Researcher: The starting design is a 70-residue minibinder against a Pseudomonas (S)-ureidoglycine aminohydrolase cupin domain-containing protein.

Target: MIKVETPDSRQLEVISTWQTWEKEVCEFDWSYTQKEQFYILEGSAIISAKPSEQVAIKPGDFVTIEKGVESRWTITSAIKKHFKFFP

Starting design: MDEEIEELFEQYDTEQLEQMLSAVRRGDYAVASYAVGSRGAKAFGMSEEEFYRRYEELLERALERRRREQ

Predicted structure:
């Protein structure tokens, strides 16, 4: 399951302390062995999750991807995100 | 370089590092370089061949350390 939402200001204060990750336009598969939450600062991507879930993400989106998801990222504009993995 | 990359690995669990190592070995560098994101060979002033050879070694070291700590 992939969930997209808009965080409130308290969430953003916490999120702003998380590490950042950047990636150029590319396409890759990622198997989620841990839940991830991330907030898009820049860029855009389409995330497909088996069997048929697909979301488009953009700056301002706060995304949760559950443990066990088998995803494919298609980065359409270079991404910058705050992220955290949850055991 | 080594210290920076090893520090980034600390954010990932063993299975995630194994996913990256498997990717290096099969030549899937987009997945392999997940921990460093866009800071691959160019960011460290290396050829891609040199970078991924060293990166593979660092992944192997990190996984070996995890096994000893278990």
């Amino acid at each position: 399951m992939i969930k997209v939402e808009t965080p409130d200001s308290r969430q953003l204060e916490v999120i702003s302390t998380w590490q950042t990750w950047e990636k150029e336009v590319c396409e890759f598969d990622w198997s989620y062995t841990q839940k991830e939450q991330f907030y898009i600062l820049e860029g855009s991507a389409i995330i497909s999750a088996k069997p048929s879930e697909q979301v488009a993400i953009k700056p301002g989106d706060f995304v949760t991807i559950e443990k066990g998801v088998e995803s494919r990222w298609t980065i359409t504009s270079a991404i910058k995100k705050h992220f955290k993995f949850f055991p | 370089m080594d210290e920076e990359i090893e520090e980034l690995f600390e954010q990932y669990d063993t299975e995630q590092l194994e996913q990256m190592l498997s990717a290096v070995r099969r030549g899937d560098y987009a997945v392999a370089s997940y921990a460093v994101g866009s800071r691959g060979a160019k960011a460290f002033g290396m050829s891609e061949e040199e970078f991924y050879r060293r990166y593979e070694e660092l992944l192997e070291r990190a996984l070996e350390r995890r096994r000893r700590e278990q």

How does it sit?

Modeller: It lies across the target's strands. Q16, Q19 and M20 of binder helix 2 gather around target W30, while Y34 of helix 3 rests among target aromatics W21, F28, W30 and F85. Binder loops reach target Q34 and F85, and also E22 and K23. These structures and the binding effects, however plausible, are computed rather than measured.

Researcher: What does Q19L do in binder helix 2?

Modeller: The glutamine touches target W30 and S31, hydrogen-bonding to the latter's backbone. Predicted affinity is about the same with leucine. It loses that bond and only grazes target S31 and T33, but binder Q16 picks up the bond, perhaps compensating. The starting design remains the current lead.

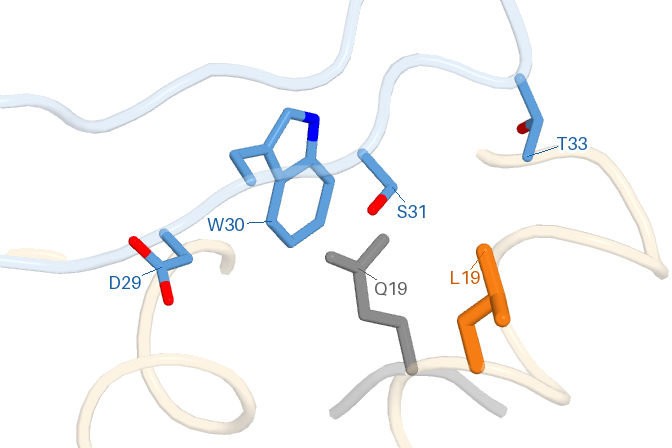
Q19L near target D29, W30, S31 and T33, with the old side chain gray, the new one orange and target residues blue. In every panel, a dashed line is a polar contact in that particular model; the text counts only contacts that most of the models share.

Researcher: And G37W, in a binder loop?

Modeller: The glycine's backbone hydrogen-bonds to target K23. This swap is predicted to impair binding. No reliable placement emerges, so I can only suggest that the loop needs glycine's small size or flexibility.

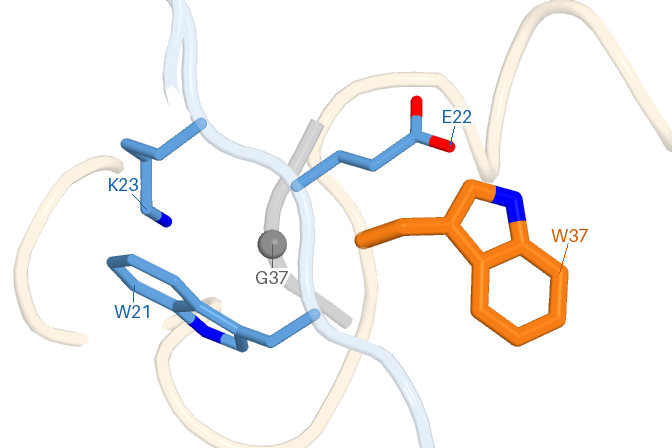
G37W beside target W21, E22 and K23.

Researcher: What about S33K with Y34R, in helix 3?

Modeller: The serine hydrogen-bonds to target K23; the tyrosine sits in the aromatic patch, its backbone bonded to target W21. Predicted affinity is far lower, and the pose is uncertain. Positive charges may suit this patch and the nearby lysine poorly, though neither swap is isolated.

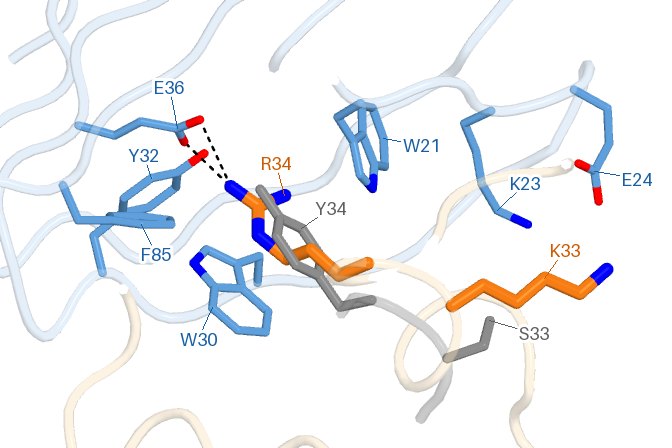
S33K and Y34R with target W21, K23, W30 and F85.

Researcher: How does Q16M fare, in helix 2?

Modeller: The glutamine leans on target W30. Methionine is predicted to improve binding, making this candidate the current lead. The pose shifts, M16 reaches target W30, Q34 and F85, and binder A30 meets target K23 and F28. A flexible nonpolar chain probably fits between the aromatics better than an amide.

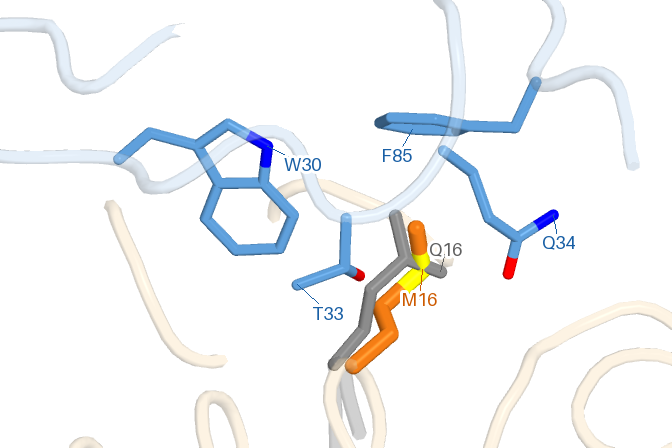
Q16M with target W30, T33, Q34 and F85.

Researcher: What if that helix 3 alanine changes, with A30D?

Modeller: It starts against target K23 and F28. Predicted affinity is essentially unchanged, so the alanine stays. Aspartate keeps both contacts and forms a salt bridge with K23, whose benefit may be offset by the cost of shedding water.

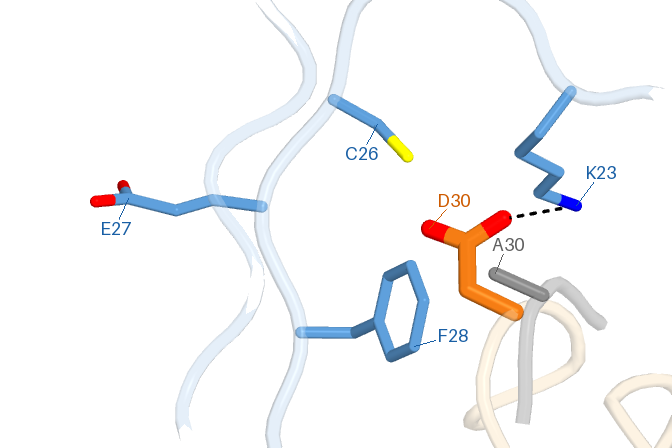
A30D near target K23, C26, E27 and F28.

Researcher: And Q11M in helix 1, with V31S in helix 3?

Modeller: Binder Q11 bonds through its backbone to target Q34, and V31 touches target F28 and W30. Predicted affinity is higher, and both swaps enter the current lead. In a shifted pose, the methionine meets target Q19 and F83, and the serine hydrogen-bonds to target D29's backbone. Binder D13 and S33 regain side-chain bonds to target Q34 and K23, respectively. Either swap, or both, could be responsible.

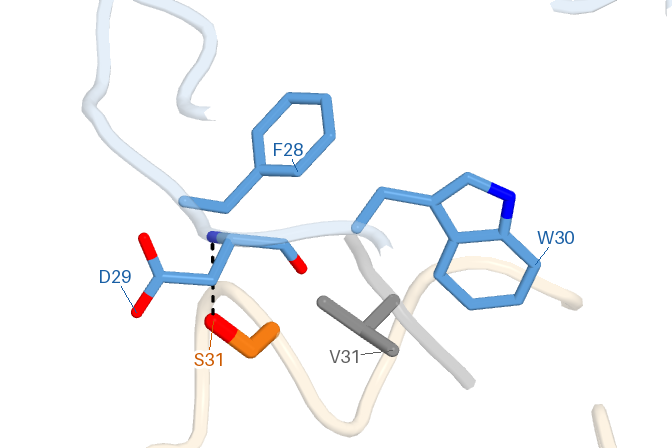
V31S beside target F28, D29 and W30.

Researcher: What happens with A35G, in helix 3?

Modeller: The alanine has no lasting contact with the target. The swap is predicted to impair binding severely. Glycine has none either, so direct contacts don't explain it; it may loosen the helix carrying binder Y34.

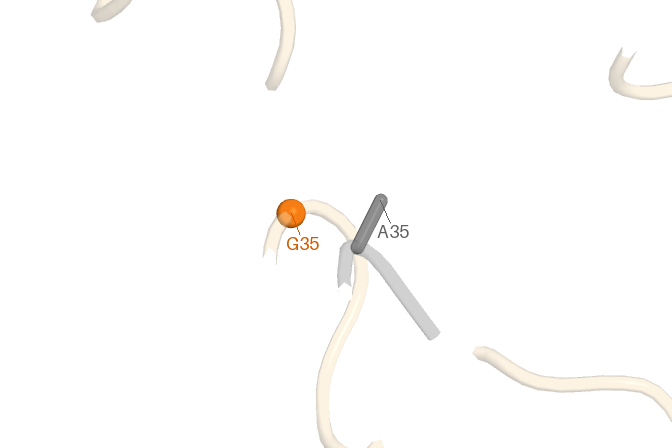
A35G, with no target residue close enough to draw.

Researcher: What about A30D on the current lead?

Modeller: Here the alanine only brushes target K23, E27 and F28. Predicted affinity is much lower. The aspartate touches target C26 and bonds through its backbone to K23, without the salt bridge. The shifted pose may leave its charge uncompensated, so a once neutral swap becomes costly.

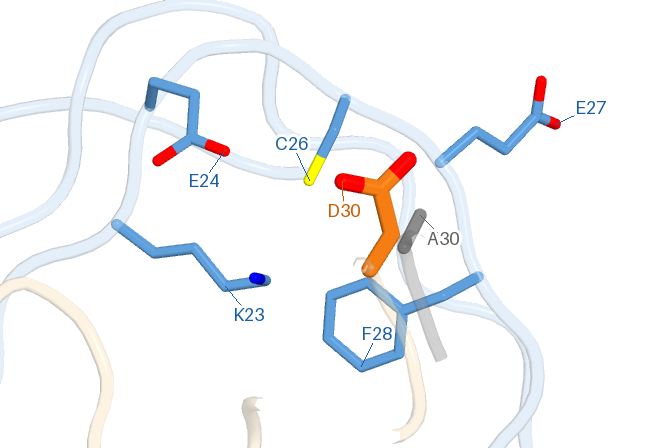
A30D with target K23, E24, C26, E27 and F28.

Researcher: And the loop swap S38D?

Modeller: The serine lies against target E22, bonded backbone to backbone. Aspartate is predicted to impair binding greatly. It keeps that bond and adds a salt bridge to target K23 and a bond to target E24's backbone, but approaches E24's negative charge. Repulsion plausibly outweighs the gains.

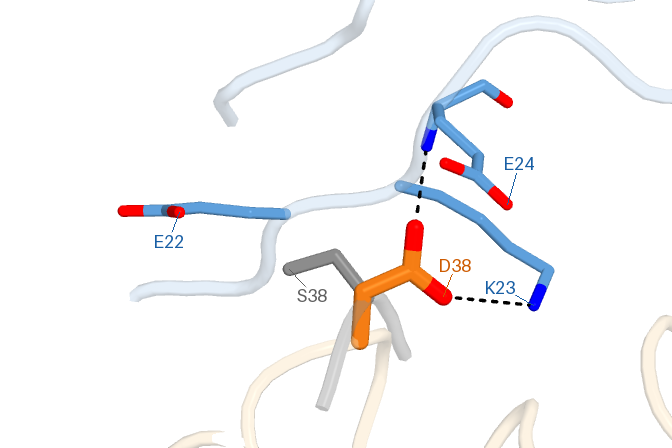
S38D beside target E22, K23 and E24.

Researcher: How about D13Q, in the loop before helix 2?

Modeller: The aspartate hydrogen-bonds to target T33 and Q34. With glutamine, predicted affinity is far lower. It scarcely reaches Q34, the pose shifts, and binder M11 and Y12 lose their packing. The short carboxylate seems to position this loop.

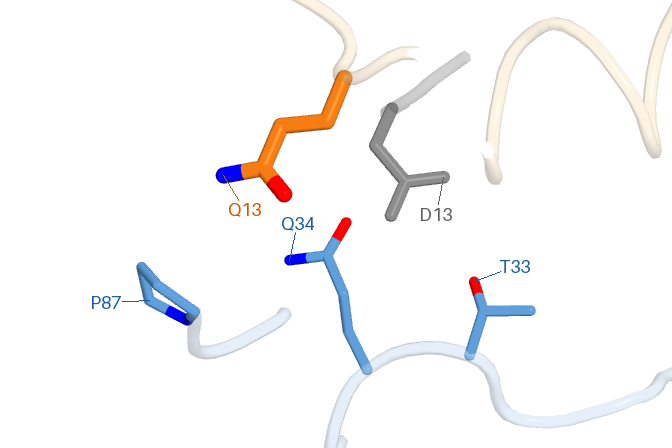
D13Q near target T33, Q34 and P87.

Researcher: And D13E together with S38D?

Modeller: Binder D13 holds target T33 and Q34, while S38 pairs with target E22. This candidate is predicted to impair binding heavily. Glutamate touches target Q34 and P87, but bonds to Q34 only through its backbone, and D38 again nears target E24. S38D alone is already damaging, so glutamate's share is unclear.

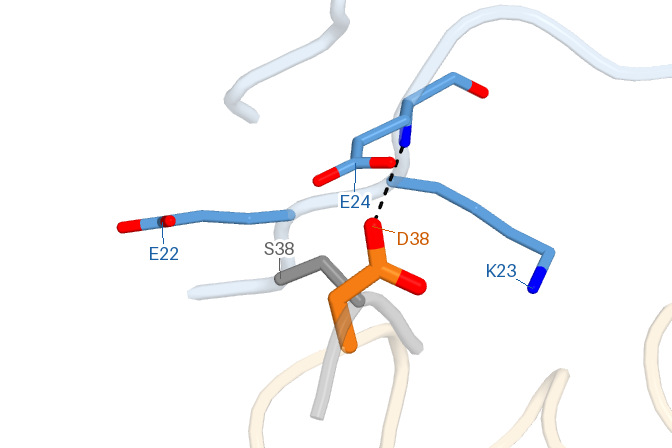
S38D with target E22, K23 and E24.

Researcher: What does the loop swap Y12R do?

Modeller: The tyrosine rests on target F85. Predicted affinity comes out much lower. Arginine still touches F85, but the pose moves, costing binder M11 its packing and D13 its bond to target Q34. An aromatic ring may seat this loop better.

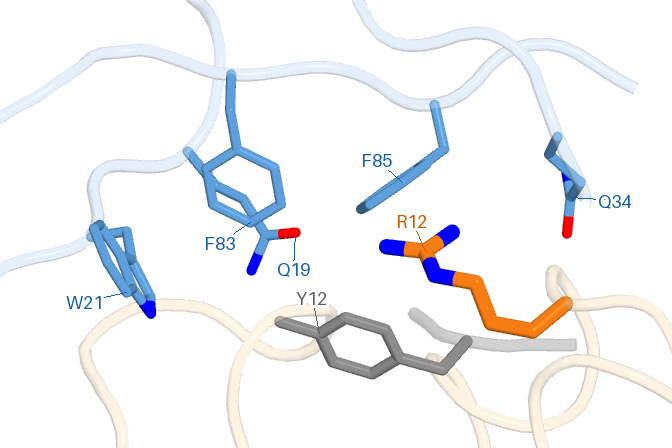
Y12R among target Q19, W21, Q34, F83 and F85.

Researcher: And Y34F, in helix 3?

Modeller: In the current lead, the tyrosine contacts target W21, F28 and W30 and hydrogen-bonds to target K81. Removing its hydroxyl is predicted to impair binding sharply. Phenylalanine keeps the backbone bond to W21 and sits among target F28, W30, Y32 and F85, but loses the K81 bond, which probably anchors the ring.

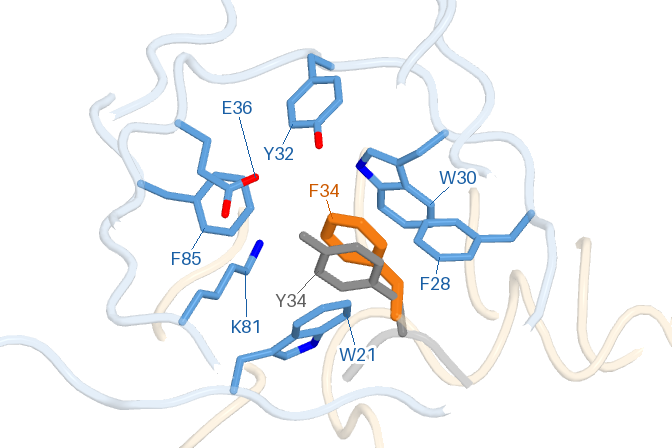
Y34F among target W21, F28, W30, Y32, K81 and F85.

Researcher: What about E15G, in helix 2?

Modeller: The glutamate lies against target T33. Predicted affinity is higher with glycine, and this becomes the current lead. Glycine hardly meets T33, so the contacts don't explain the gain; removing an unpaired charge from the interface is one possibility.

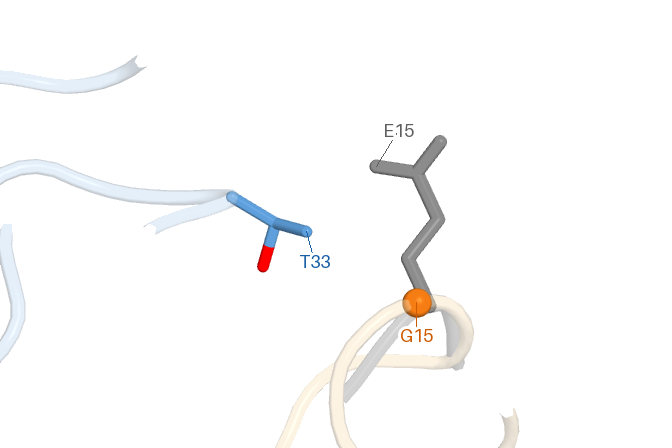
E15G beside target T33.

Researcher: How do M16Q and Y34W fare together?

Modeller: The methionine spans target W30, Q34 and F85; the tyrosine links the aromatic patch to target K81. The pair is predicted to impair binding strongly. Glutamine hydrogen-bonds to Q34 but leaves F85, while tryptophan adds target W73 and F85 but lacks the K81 bond. Either loss could matter.

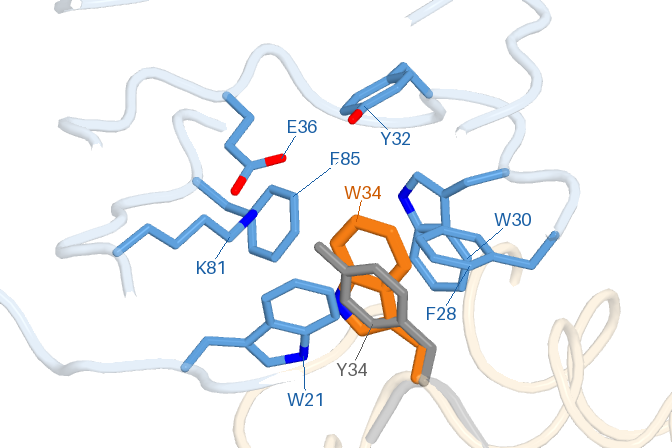
Y34W among target W21, F28, W30, K81 and F85.

Researcher: And M16Q with S31P?

Modeller: The methionine has those same contacts, and binder S31 bonds to target D29's backbone. Predicted affinity is far lower. The pose shifts, glutamine misses target F85, and proline trades the hydrogen bond for contact with target F28 and W30. Proline might also distort helix 3, but the effects can't be separated.

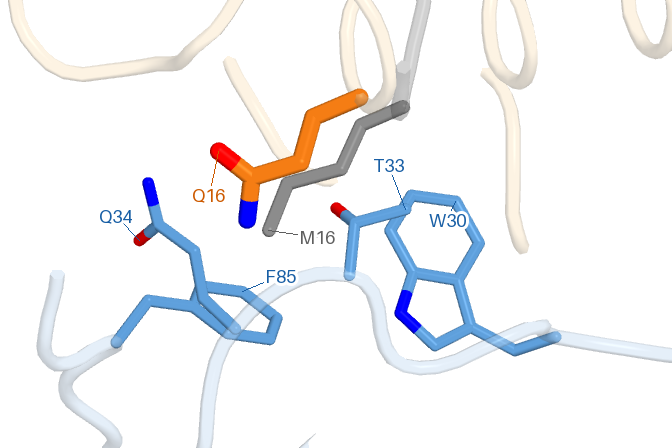
M16Q near target W30, T33, Q34 and F85.

Researcher: What about the loop swaps D13T and D28E?

Modeller: Binder D13 bonds to target T33 and Q34, and binder D28 sits near the like-charged target D29. Together the swaps are predicted to impair binding severely. Threonine touches Q34 without either bond, while glutamate remains near D29. The lost bonds are the likelier cause, though D28E may contribute.

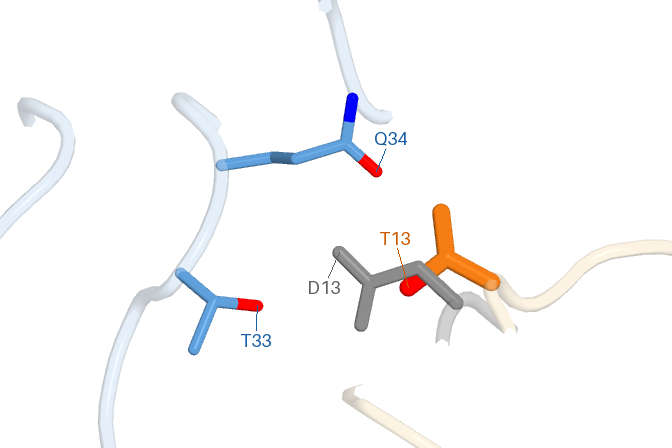
D13T beside target T33 and Q34.

Researcher: Which design comes out best overall?

Modeller: The candidate carrying Q11M, E15G, Q16M and V31S. Its predicted affinity is far higher than the starting design's, and its interface is modelled with confidence.

Final design: MDEEIEELFEMYDTGMLEQMLSAVRRGDYASASYAVGSRGAKAFGMSEEEFYRRYEELLERALERRRREQ

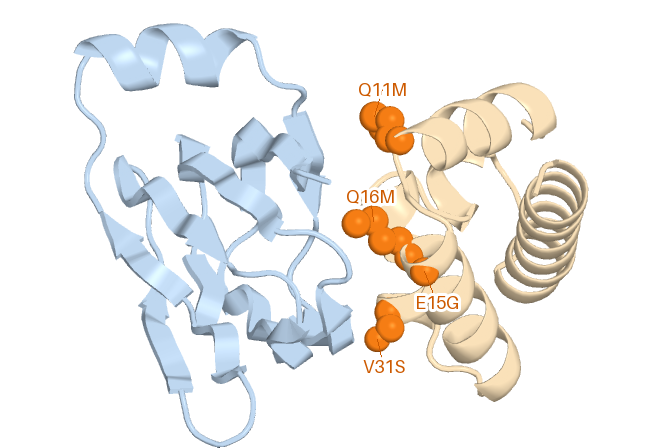
The whole final complex, with the target pale blue, the binder pale orange and side chains that differ from the start as orange spheres.

Researcher: So what does this target want from a binder?

Modeller: The predictions favor covering its aromatic patch and securing the rim with hydrogen bonds. At the center, they favor methionine at binder position 16, spanning target W30 and F85, and tyrosine at 34, whose hydroxyl reaches target K81. Around these, they favor binder Y12 against target F85, a short aspartate at 13 for target T33 and Q34, and small, uncharged G37 and S38 along target K23 and E22. Binder M11 and S31 are favored as a pair, and glycine is preferred over glutamate at 15.

They argue against glycine at binder position 35, bulk at 37, arginine at 12, and aspartate at 38 or, in the final pose, at 30. Even close substitutes at 13 and 34 fare poorly, and an added salt bridge is no guarantee of higher predicted affinity.